Designing a minibinder against a GreA/GreB family elongation factor

The target is a GreA/GreB family elongation factor from Hyphomicrobiales.

Target sequence: MTNLHDQPSIVISSNDYDQLERLAVTRLRSNPSTARVLADELDRATILPREDMARKVVTMHSELTFRDDTTDQTRRMTLVYPGEQDIALGRISVLTPVGAALIGLSEGQSIGWRTPTGERRRLTVLKVHSQPRRRRRIQR

Starting binder sequence: MENFSAEELVRRGKKIAGAWFVDDIHARLGVRPLSEFSDEQLREASESFFYNFVNPENLLKEQ

Modelled complex:
Amino acid sequence: MTNLHDQPSIVISSNDYDQLERLAVTRLRSNPSTARVLADELDRATILPREDMARKVVTMHSELTFRDDTTDQTRRMTLVYPGEQDIALGRISVLTPVGAALIGLSEGQSIGWRTPTGERRRLTVLKVHSQPRRRRRIQR
Amino acid sequence: MENFSAEELVRRGKKIAGAWFVDDIHARLGVRPLSEFSDEQLREASESFFYNFVNPENLLKEQ
């Protein structure tokens, strides 16, 4: 997976950053291309405390609507960790090209990439409906 | 995914992703019954869907 443009600025909460970094490292063997992309995004992210996160930023467990600019489809989804994925219910893992592309983007931002077969994909965040950060229980 | 026929990729896409999968195929190939597309069309569209939306581990898992 290779980005087509300069990478957009992304914002990650400090709680999400810790978990995403561990995920990226842990999954380098089983999903190396997407795990490396996620790791690279984390290296360039602006990291903020959860209370400082803007409401319009895609976080882990955010519900959002995006436009797939390749297919012109608009889809509603929830961004989740790999064990929580259920595509039929719109729960998309951050360790997929679509999920990795969306984490940390703000409403109105777009990101593009090229697949190994040469297909160009581009997504635009249209709306962040919820950010459950405010109701998140403390880490056990 | 080269180990799966186009028919098997479509069956798995419907099972894993339901309407998400079918809608993606339609957006790429047109709104027609999937049986009207060639095996090559279905394979390419299905593989693109799986690459972008599905962890490869989940595609190969036995449920």

All structures and binding outcomes here are computed predictions, and none comes from an experiment.

Round 1 makes two replacements in the starting binder, D23F and S48H. D23, in helix 2, has a backbone hydrogen bond to target Q73, and S48, in helix 3, hydrogen-bonds to target E119. Is it true that the pair would impair predicted recognition? True, and severely. The variant has no reliable bound pose. Bulky rings may fit poorly at these polar sites, though neither replacement can be singled out.

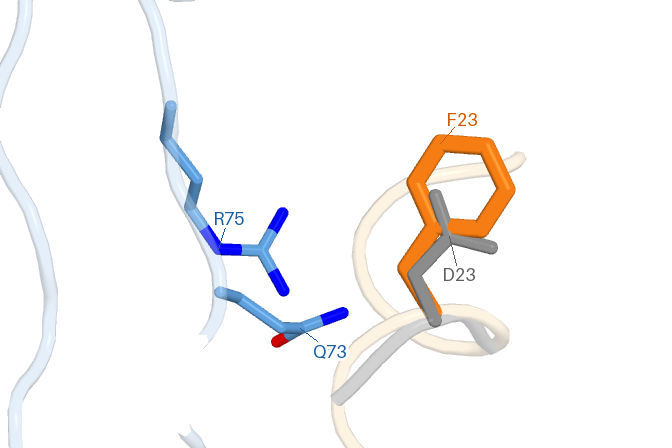
D23F is overlaid on the earlier pose near target Q73 and R75, with the old side chain gray, the new one orange and target residues blue. Each close-up shows one of several predicted models, with close polar atoms joined by dashes; the description keeps to bonds found in a majority of the models.

Round 2 tries F49M and Y51L in helix 3. Binder F49 only grazes target I87, while Y51 rests against target P97, T115 and P116. What does this do to the modelled interaction? It loosens it greatly, leaving no dependable placement. Aromatic rings stack well on prolines, so losing the tyrosine may matter, but F49M could also be responsible.

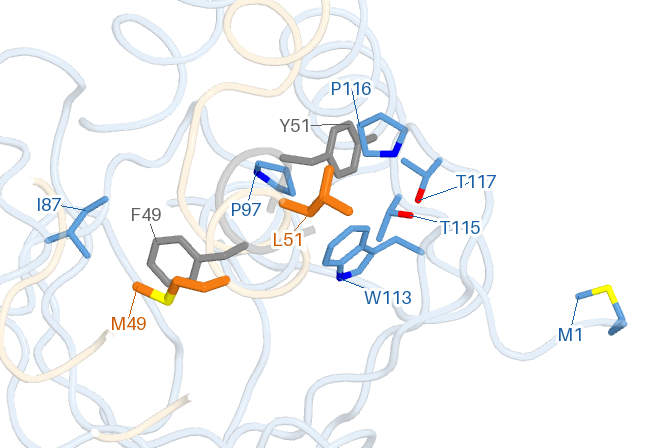
Y51L and F49M are shown with target I87, P97, W113, T115 and P116.

Round 3 applies D23G alone, at the binder residue whose backbone bonds to target Q73. Is the variant worth synthesizing for tighter binding? No, it is predicted to bind far worse, and its pose is uncertain. Glycine can still make backbone bonds, so the cost may come from a more flexible helix 2.

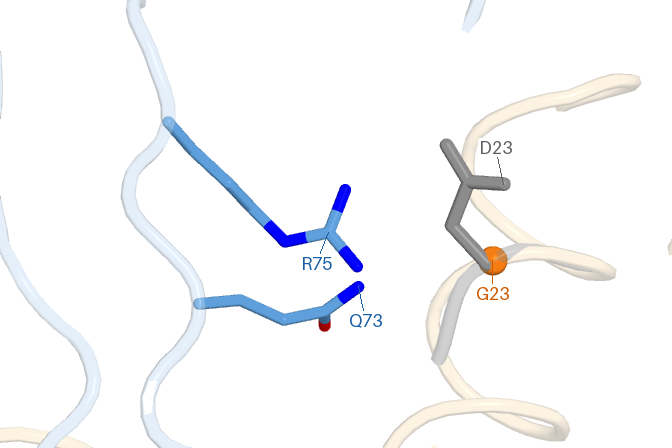
D23G is overlaid on the earlier pose beside target Q73 and R75.

Round 4 makes W20F in helix 2. Binder W20 nestles among target F66, R75, M77, I87, G90 and I92, with a backbone hydrogen bond to R75. Would recognition suffer? Yes, the predicted loss is large, and no convincing complex emerges. The smaller ring probably cannot fill this broad, largely nonpolar pocket.

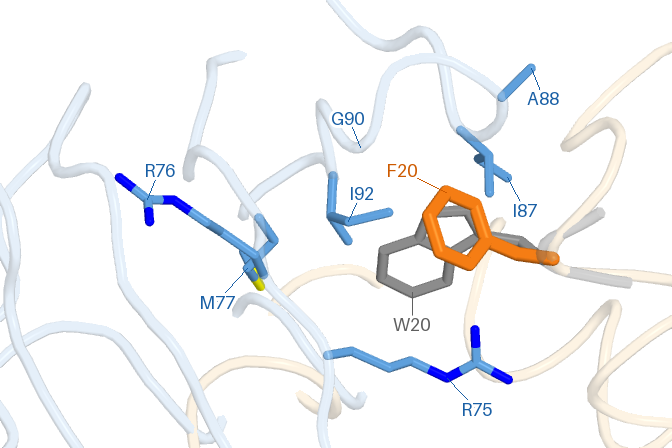
W20F is overlaid on the earlier pose among target R75, M77, I87, G90 and I92.

Round 5 combines I16V and F53N. Binder I16, in helix 1, brushes target I87 and A88, and F53, in helix 3, leans on target V98. What happens to the interaction? It is predicted to weaken sharply, with no trustworthy pose. A polar amide seems a poor partner for valine, although the shorter side chain at 16 may contribute.

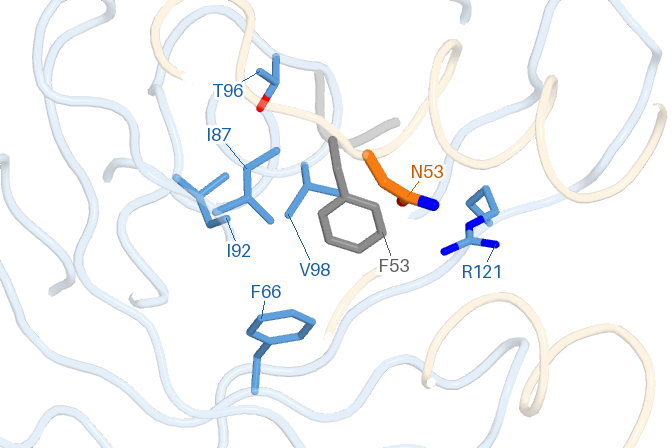
F53N is overlaid on the earlier pose near target F66, I92 and V98.

Round 6 introduces N52L and P56E. Binder N52, in helix 3, shares a backbone-to-backbone hydrogen bond with target V98, hydrogen-bonds to W113 and lies against R121. Binder P56, in helix 4, skims target N31. Is this variant worth making for tighter binding? Likely yes: predicted binding improves, and it replaces the starting design as the running best.

L52 keeps the backbone bond and packs against target V98, W113 and R121, while E56 finds no lasting partner. Binder Y51 gains a hydrogen bond to target W113, and F53 reaches target I92. Leucine plausibly suits this nonpolar patch better than asparagine, though the two replacements are not tested separately.

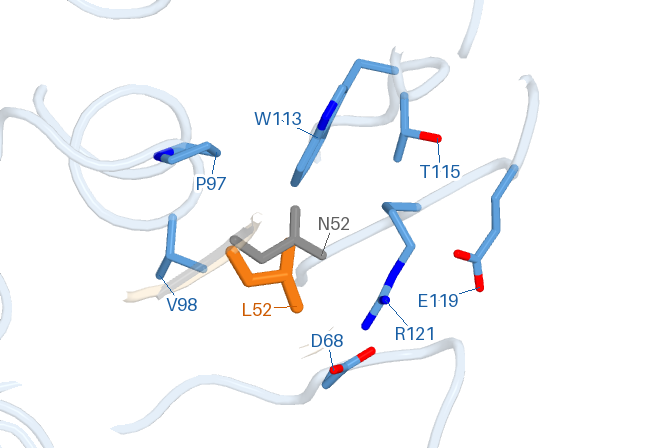
N52L is shown with target P97, V98, W113 and R121.

Round 7 adds S48L and F53K to the running best. Binder S48 now hydrogen-bonds to target R121, and F53 contacts target I92 and V98, with a backbone bond to Q85. Is it true that recognition would be impaired? True, the prediction is far worse. Both new side chains make only glancing contact. Binder W20 loses its backbone bond to target R75 and its packing with M77, and L52 parts from target R121. Placing a charge against nonpolar residues and removing the serine's bond may both be costly.

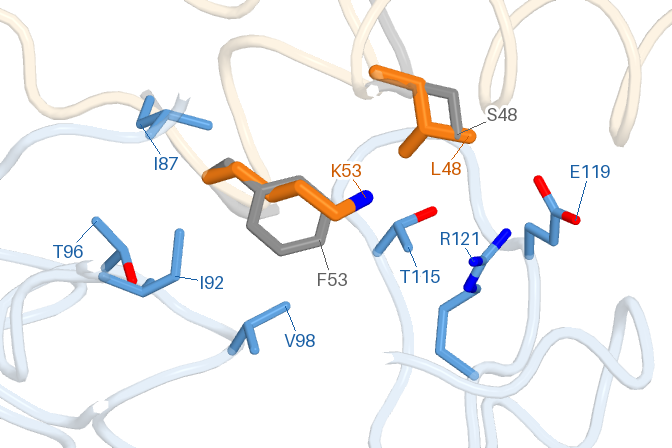
F53K and S48L are shown with target I92, V98, E119 and R121.

Round 8 tests F49Y, adding a hydroxyl to a binder ring that scarcely meets target I87. What does it do to the interaction? It loosens it considerably in the prediction. Y49 still only grazes I87, while binder D23 gains a salt bridge to target R75 and binder V54 settles against target I87. These contacts do not explain the loss.

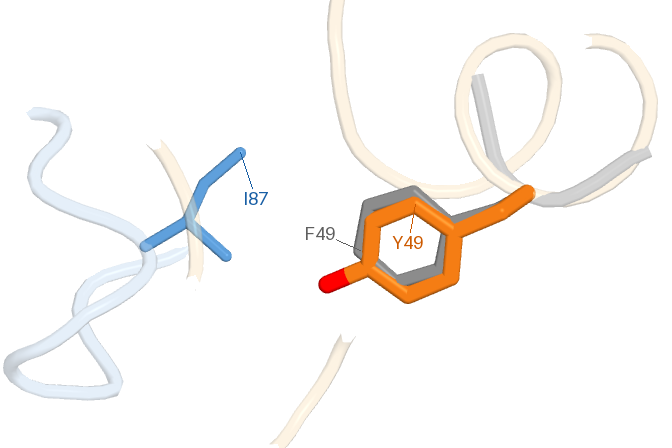
F49Y is shown beside target I87.

Round 9 makes R28V in helix 2. Binder R28 forms a salt bridge with target E119 but also sits near the positive target R121. Does the variant merit synthesis as a tighter binder? No, it is expected to bind much worse. V28 only brushes target T71, and binder Y51 loses its bond to target W113 and its packing with T115, although binder N55 gains a bond to the backbone of target L95. The arginine's reach and salt bridge may outweigh any repulsion.

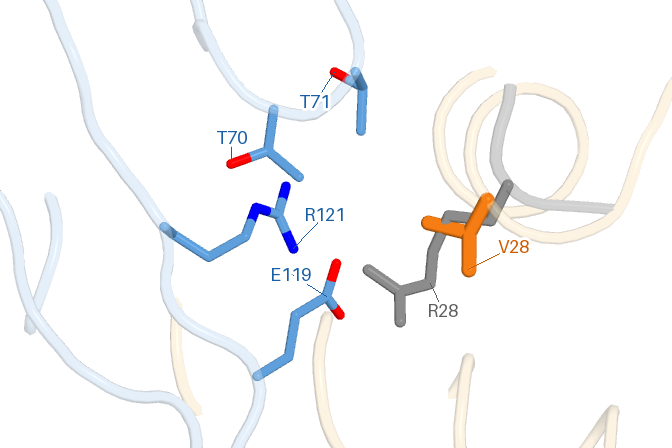
R28V is shown with target T70, T71, E119 and R121.

Round 10 pairs A27V with F53Q. Binder A27, in helix 2, fits against target T71 and Q73, while F53 covers target I92 and V98 and has its backbone bond to Q85. Would this harm recognition? Yes, predicted recognition falls steeply, and the binder cannot be placed reliably. Valine may crowd the alanine's site, glutamine may be too polar for the ring's, or both.

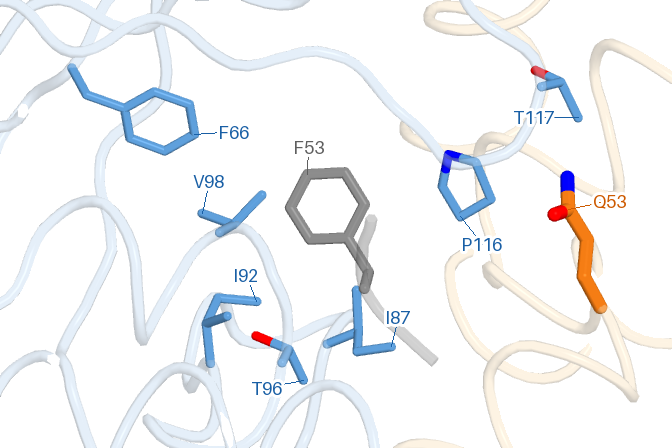
F53Q is overlaid on the earlier pose near target F66, I92 and V98.

Round 11 combines F49Y with Y51A. Binder F49 lightly touches target I87, and Y51 lies on target P97, T115 and P116 while hydrogen-bonding to W113. How does the modelled interaction respond? It becomes far weaker, with no credible pose. Alanine offers neither ring nor hydroxyl, but F49Y is already damaging alone, so the cost of Y51A is unclear.

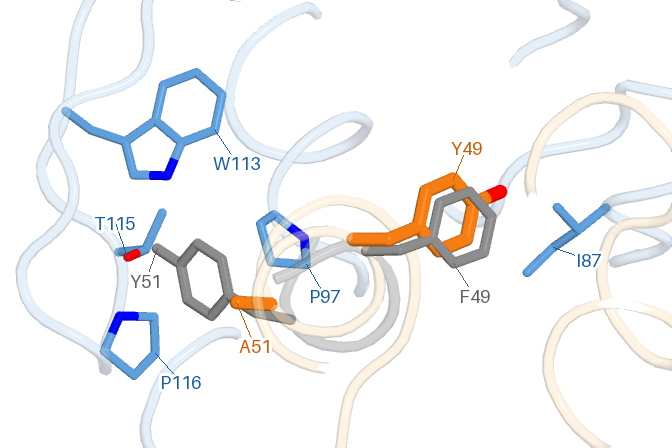
Y51A and F49Y are shown with target I87, P97, W113, T115 and P116.

Round 12 tries S48G and F53M, changing the binder serine bonded to target R121 and the phenylalanine that meets target Q85, I92 and V98. Is this one worth synthesizing for tighter binding? No, its computed binding is far worse. G48 makes no stable contact, and binder W20 loses target M77, although M53 packs against target I87, I92 and V98. Nonpolar contact at 53 may be insufficient without a ring, or glycine may cost both a bond and helix stability.

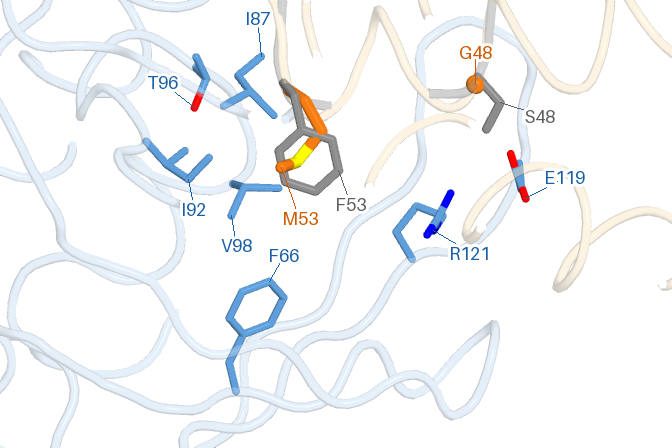
F53M and S48G are shown with target I87, I92, V98 and R121.

Round 13 makes D23K, at a binder position that in the running best only skims target Q73 and R75. Is it true that recognition would decline? True, it is predicted to decline, though less drastically than in the earlier losses. K23 skims the same residues. Lysine may be repelled by R75, and the phenylalanine, glycine and lysine variants all remove a negative charge that could complement that arginine.

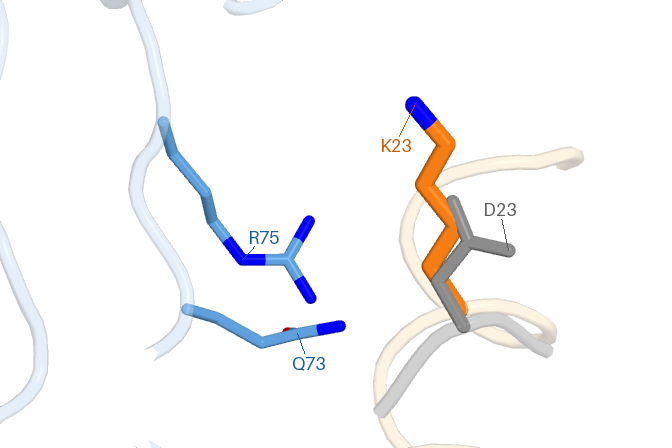
D23K is shown beside target Q73 and R75.

Round 14 tests F49L, at the binder ring that is in faint contact with target I87. What does it do to the interaction? It greatly loosens the predicted interaction, and the pose becomes uncertain. Since leucine, tyrosine and the variant containing methionine all fare badly, F49 may support the binder's own fold, something its target contacts cannot establish.

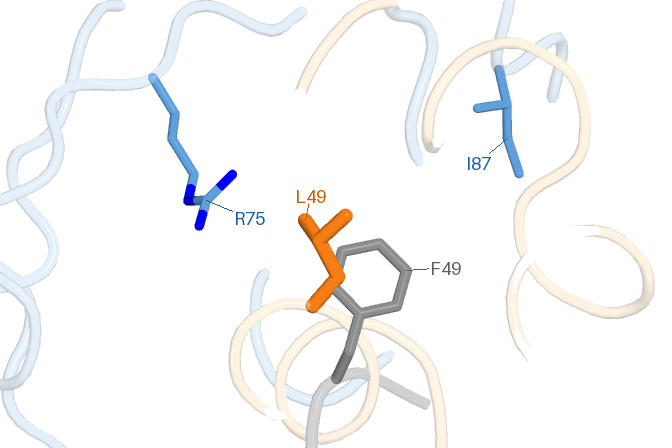
F49L is shown with target R75 and I87.

Round 15 places N55M in the loop between helices 3 and 4, where binder N55 hardly reaches target N31 and L95. Is the variant worth making if the goal is tighter binding? Likely yes: it is predicted to bind better and becomes the running best.

M55 packs against target P82, Q85, S93 and L95. Its longer, flexible, nonpolar side chain probably fills a patch that asparagine leaves open. Next door, binder E56 gains packing and a backbone hydrogen bond with target N31, plus a bond to the backbone of target S33, suggesting that anchoring the loop also helps seat helix 4.

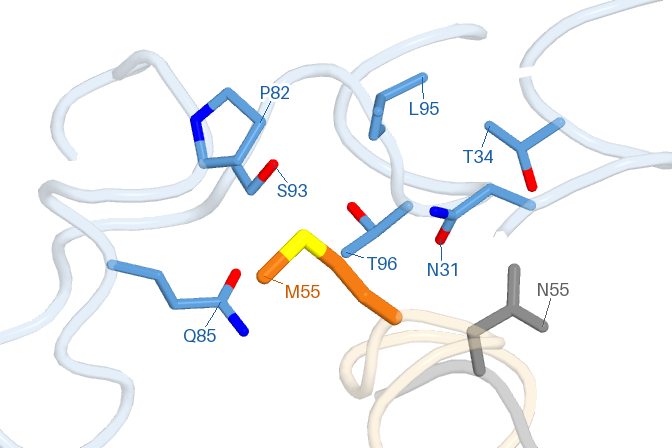
N55M is shown with target N31, P82, Q85, S93 and L95.

Round 16 brings W20F and H26N into helix 2 of that design. Binder W20 contacts target R75, M77, I87, G90 and I92, whereas H26 has no regular target partner. Would recognition be impaired? Yes, the prediction is worse. F20 packs only against R75 and I87, and N26 stays unengaged. Binder F53 and M55 lose contacts with target Q85, and E56 loses a bond to target T34. Together with round 4, this points to an underfilled tryptophan pocket.

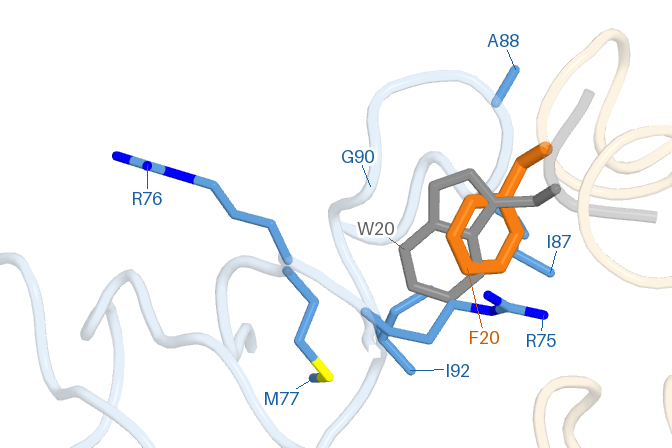
W20F is shown among target R75, M77, I87, G90 and I92.

Round 17 combines G18I and E56D. Binder G18, in a loop, grazes target A88, while E56 hydrogen-bonds with target N31, S33 and T34. What becomes of the interaction? It is predicted to loosen drastically, with no reliable arrangement. Aspartate may be too short for those bonds, or isoleucine may strain a turn that needs glycine.

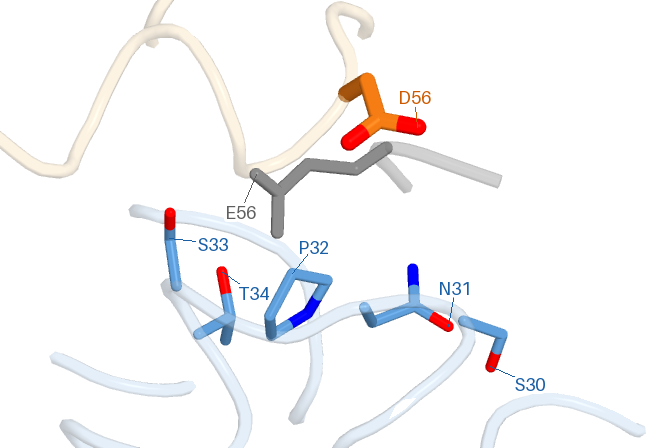
E56D is shown with target N31, S33 and T34.

Round 18 makes A19D and E57D. Binder A19, in helix 2, has no consistent target contact. Binder E57, in helix 4, forms a salt bridge with target R27 and packs and hydrogen-bonds with S30 and N31. Is this variant worth synthesizing for tighter binding? Probably not; predicted binding looks unchanged, so the running best stays. D19 finds no partner, and D57 loses the salt bridge but keeps packing with S30 and a backbone bond to N31. The bridge appears dispensable.

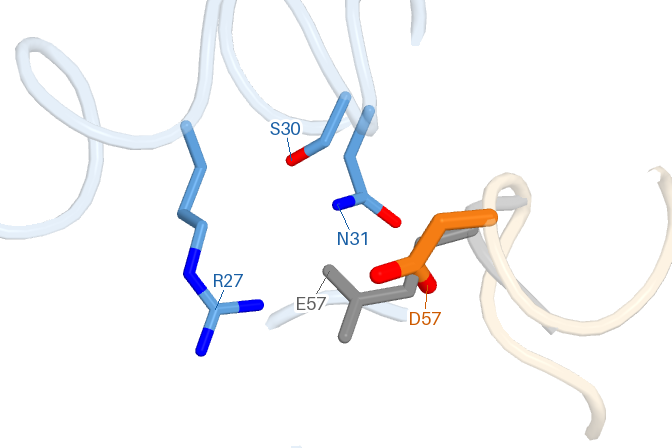
E57D is shown with target R27, S30 and N31.

Round 19 pairs V31D with E57D. Binder V31 is a loop residue without steady target contact, and E57 engages target R27, S30 and N31. Is it true that recognition would be impaired? Not true; predicted recognition holds about steady, and the running best is kept. Binder D31 remains unengaged. D57 retains contact with target S30 and N31 without the salt bridge, and binder F53 loses its backbone bond to target Q85. This edge of the interface again seems to tolerate a shorter acid.

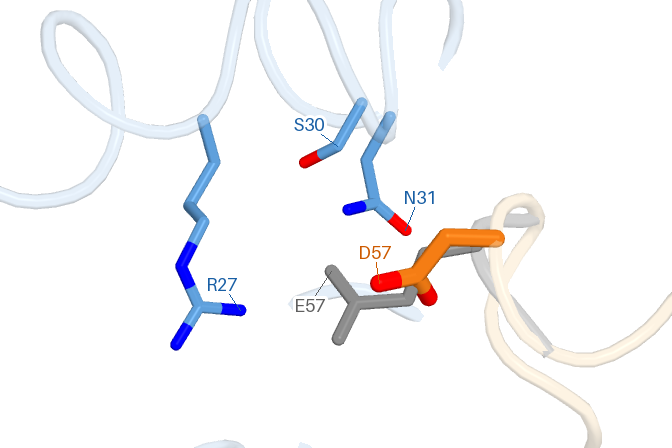
E57D is shown beside target R27, S30 and N31.

The best design overall carries N52L, N55M and P56E. It is predicted to bind far better than the start, with a confidently modelled interface.

Final binder sequence: MENFSAEELVRRGKKIAGAWFVDDIHARLGVRPLSEFSDEQLREASESFFYLFVMEENLLKEQ

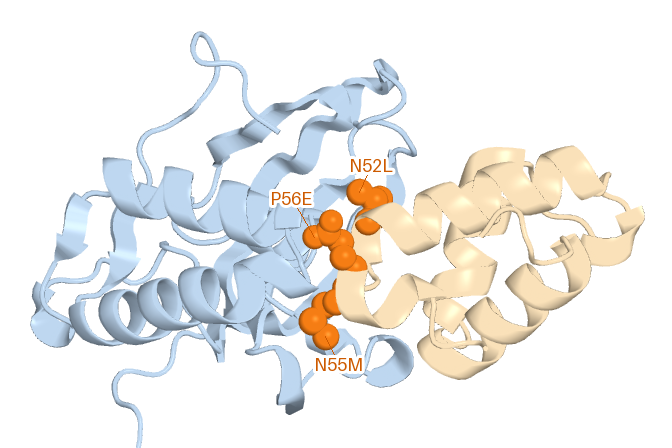
The whole final complex is shown with the target pale blue, the binder pale orange and the side chains that differ from the start as orange spheres.

Against this target, the predictions favor well-fitted nonpolar side chains bordered by hydrogen bonds. The clearest evidence supports tryptophan at binder position 20, in the pocket around target M77, I87 and I92, and methionine at 55, against target P82, Q85, S93 and L95. Paired replacements, which are less conclusive, support leucine at 52 beside target V98 and W113, phenylalanine at 53 over target F66, I92 and V98, and tyrosine at 51 on target P97 and P116. They also support a small alanine at 27, serine at 48 bonded to target R121, and glutamate at 56 reaching target N31, S33 and T34.

The predictions also favor keeping binder D23, R28 and F49, even though F49 hardly meets the target and the R28 salt bridge is absent from the final model. Position 57 accepts either acid, and binder positions 19 and 31 appear to tolerate aspartate. The changes to avoid, as modelled, are a smaller ring at 20, glycine or a positive charge at 23, valine at 28, even conservative replacements at 49, and probably polar side chains at 53.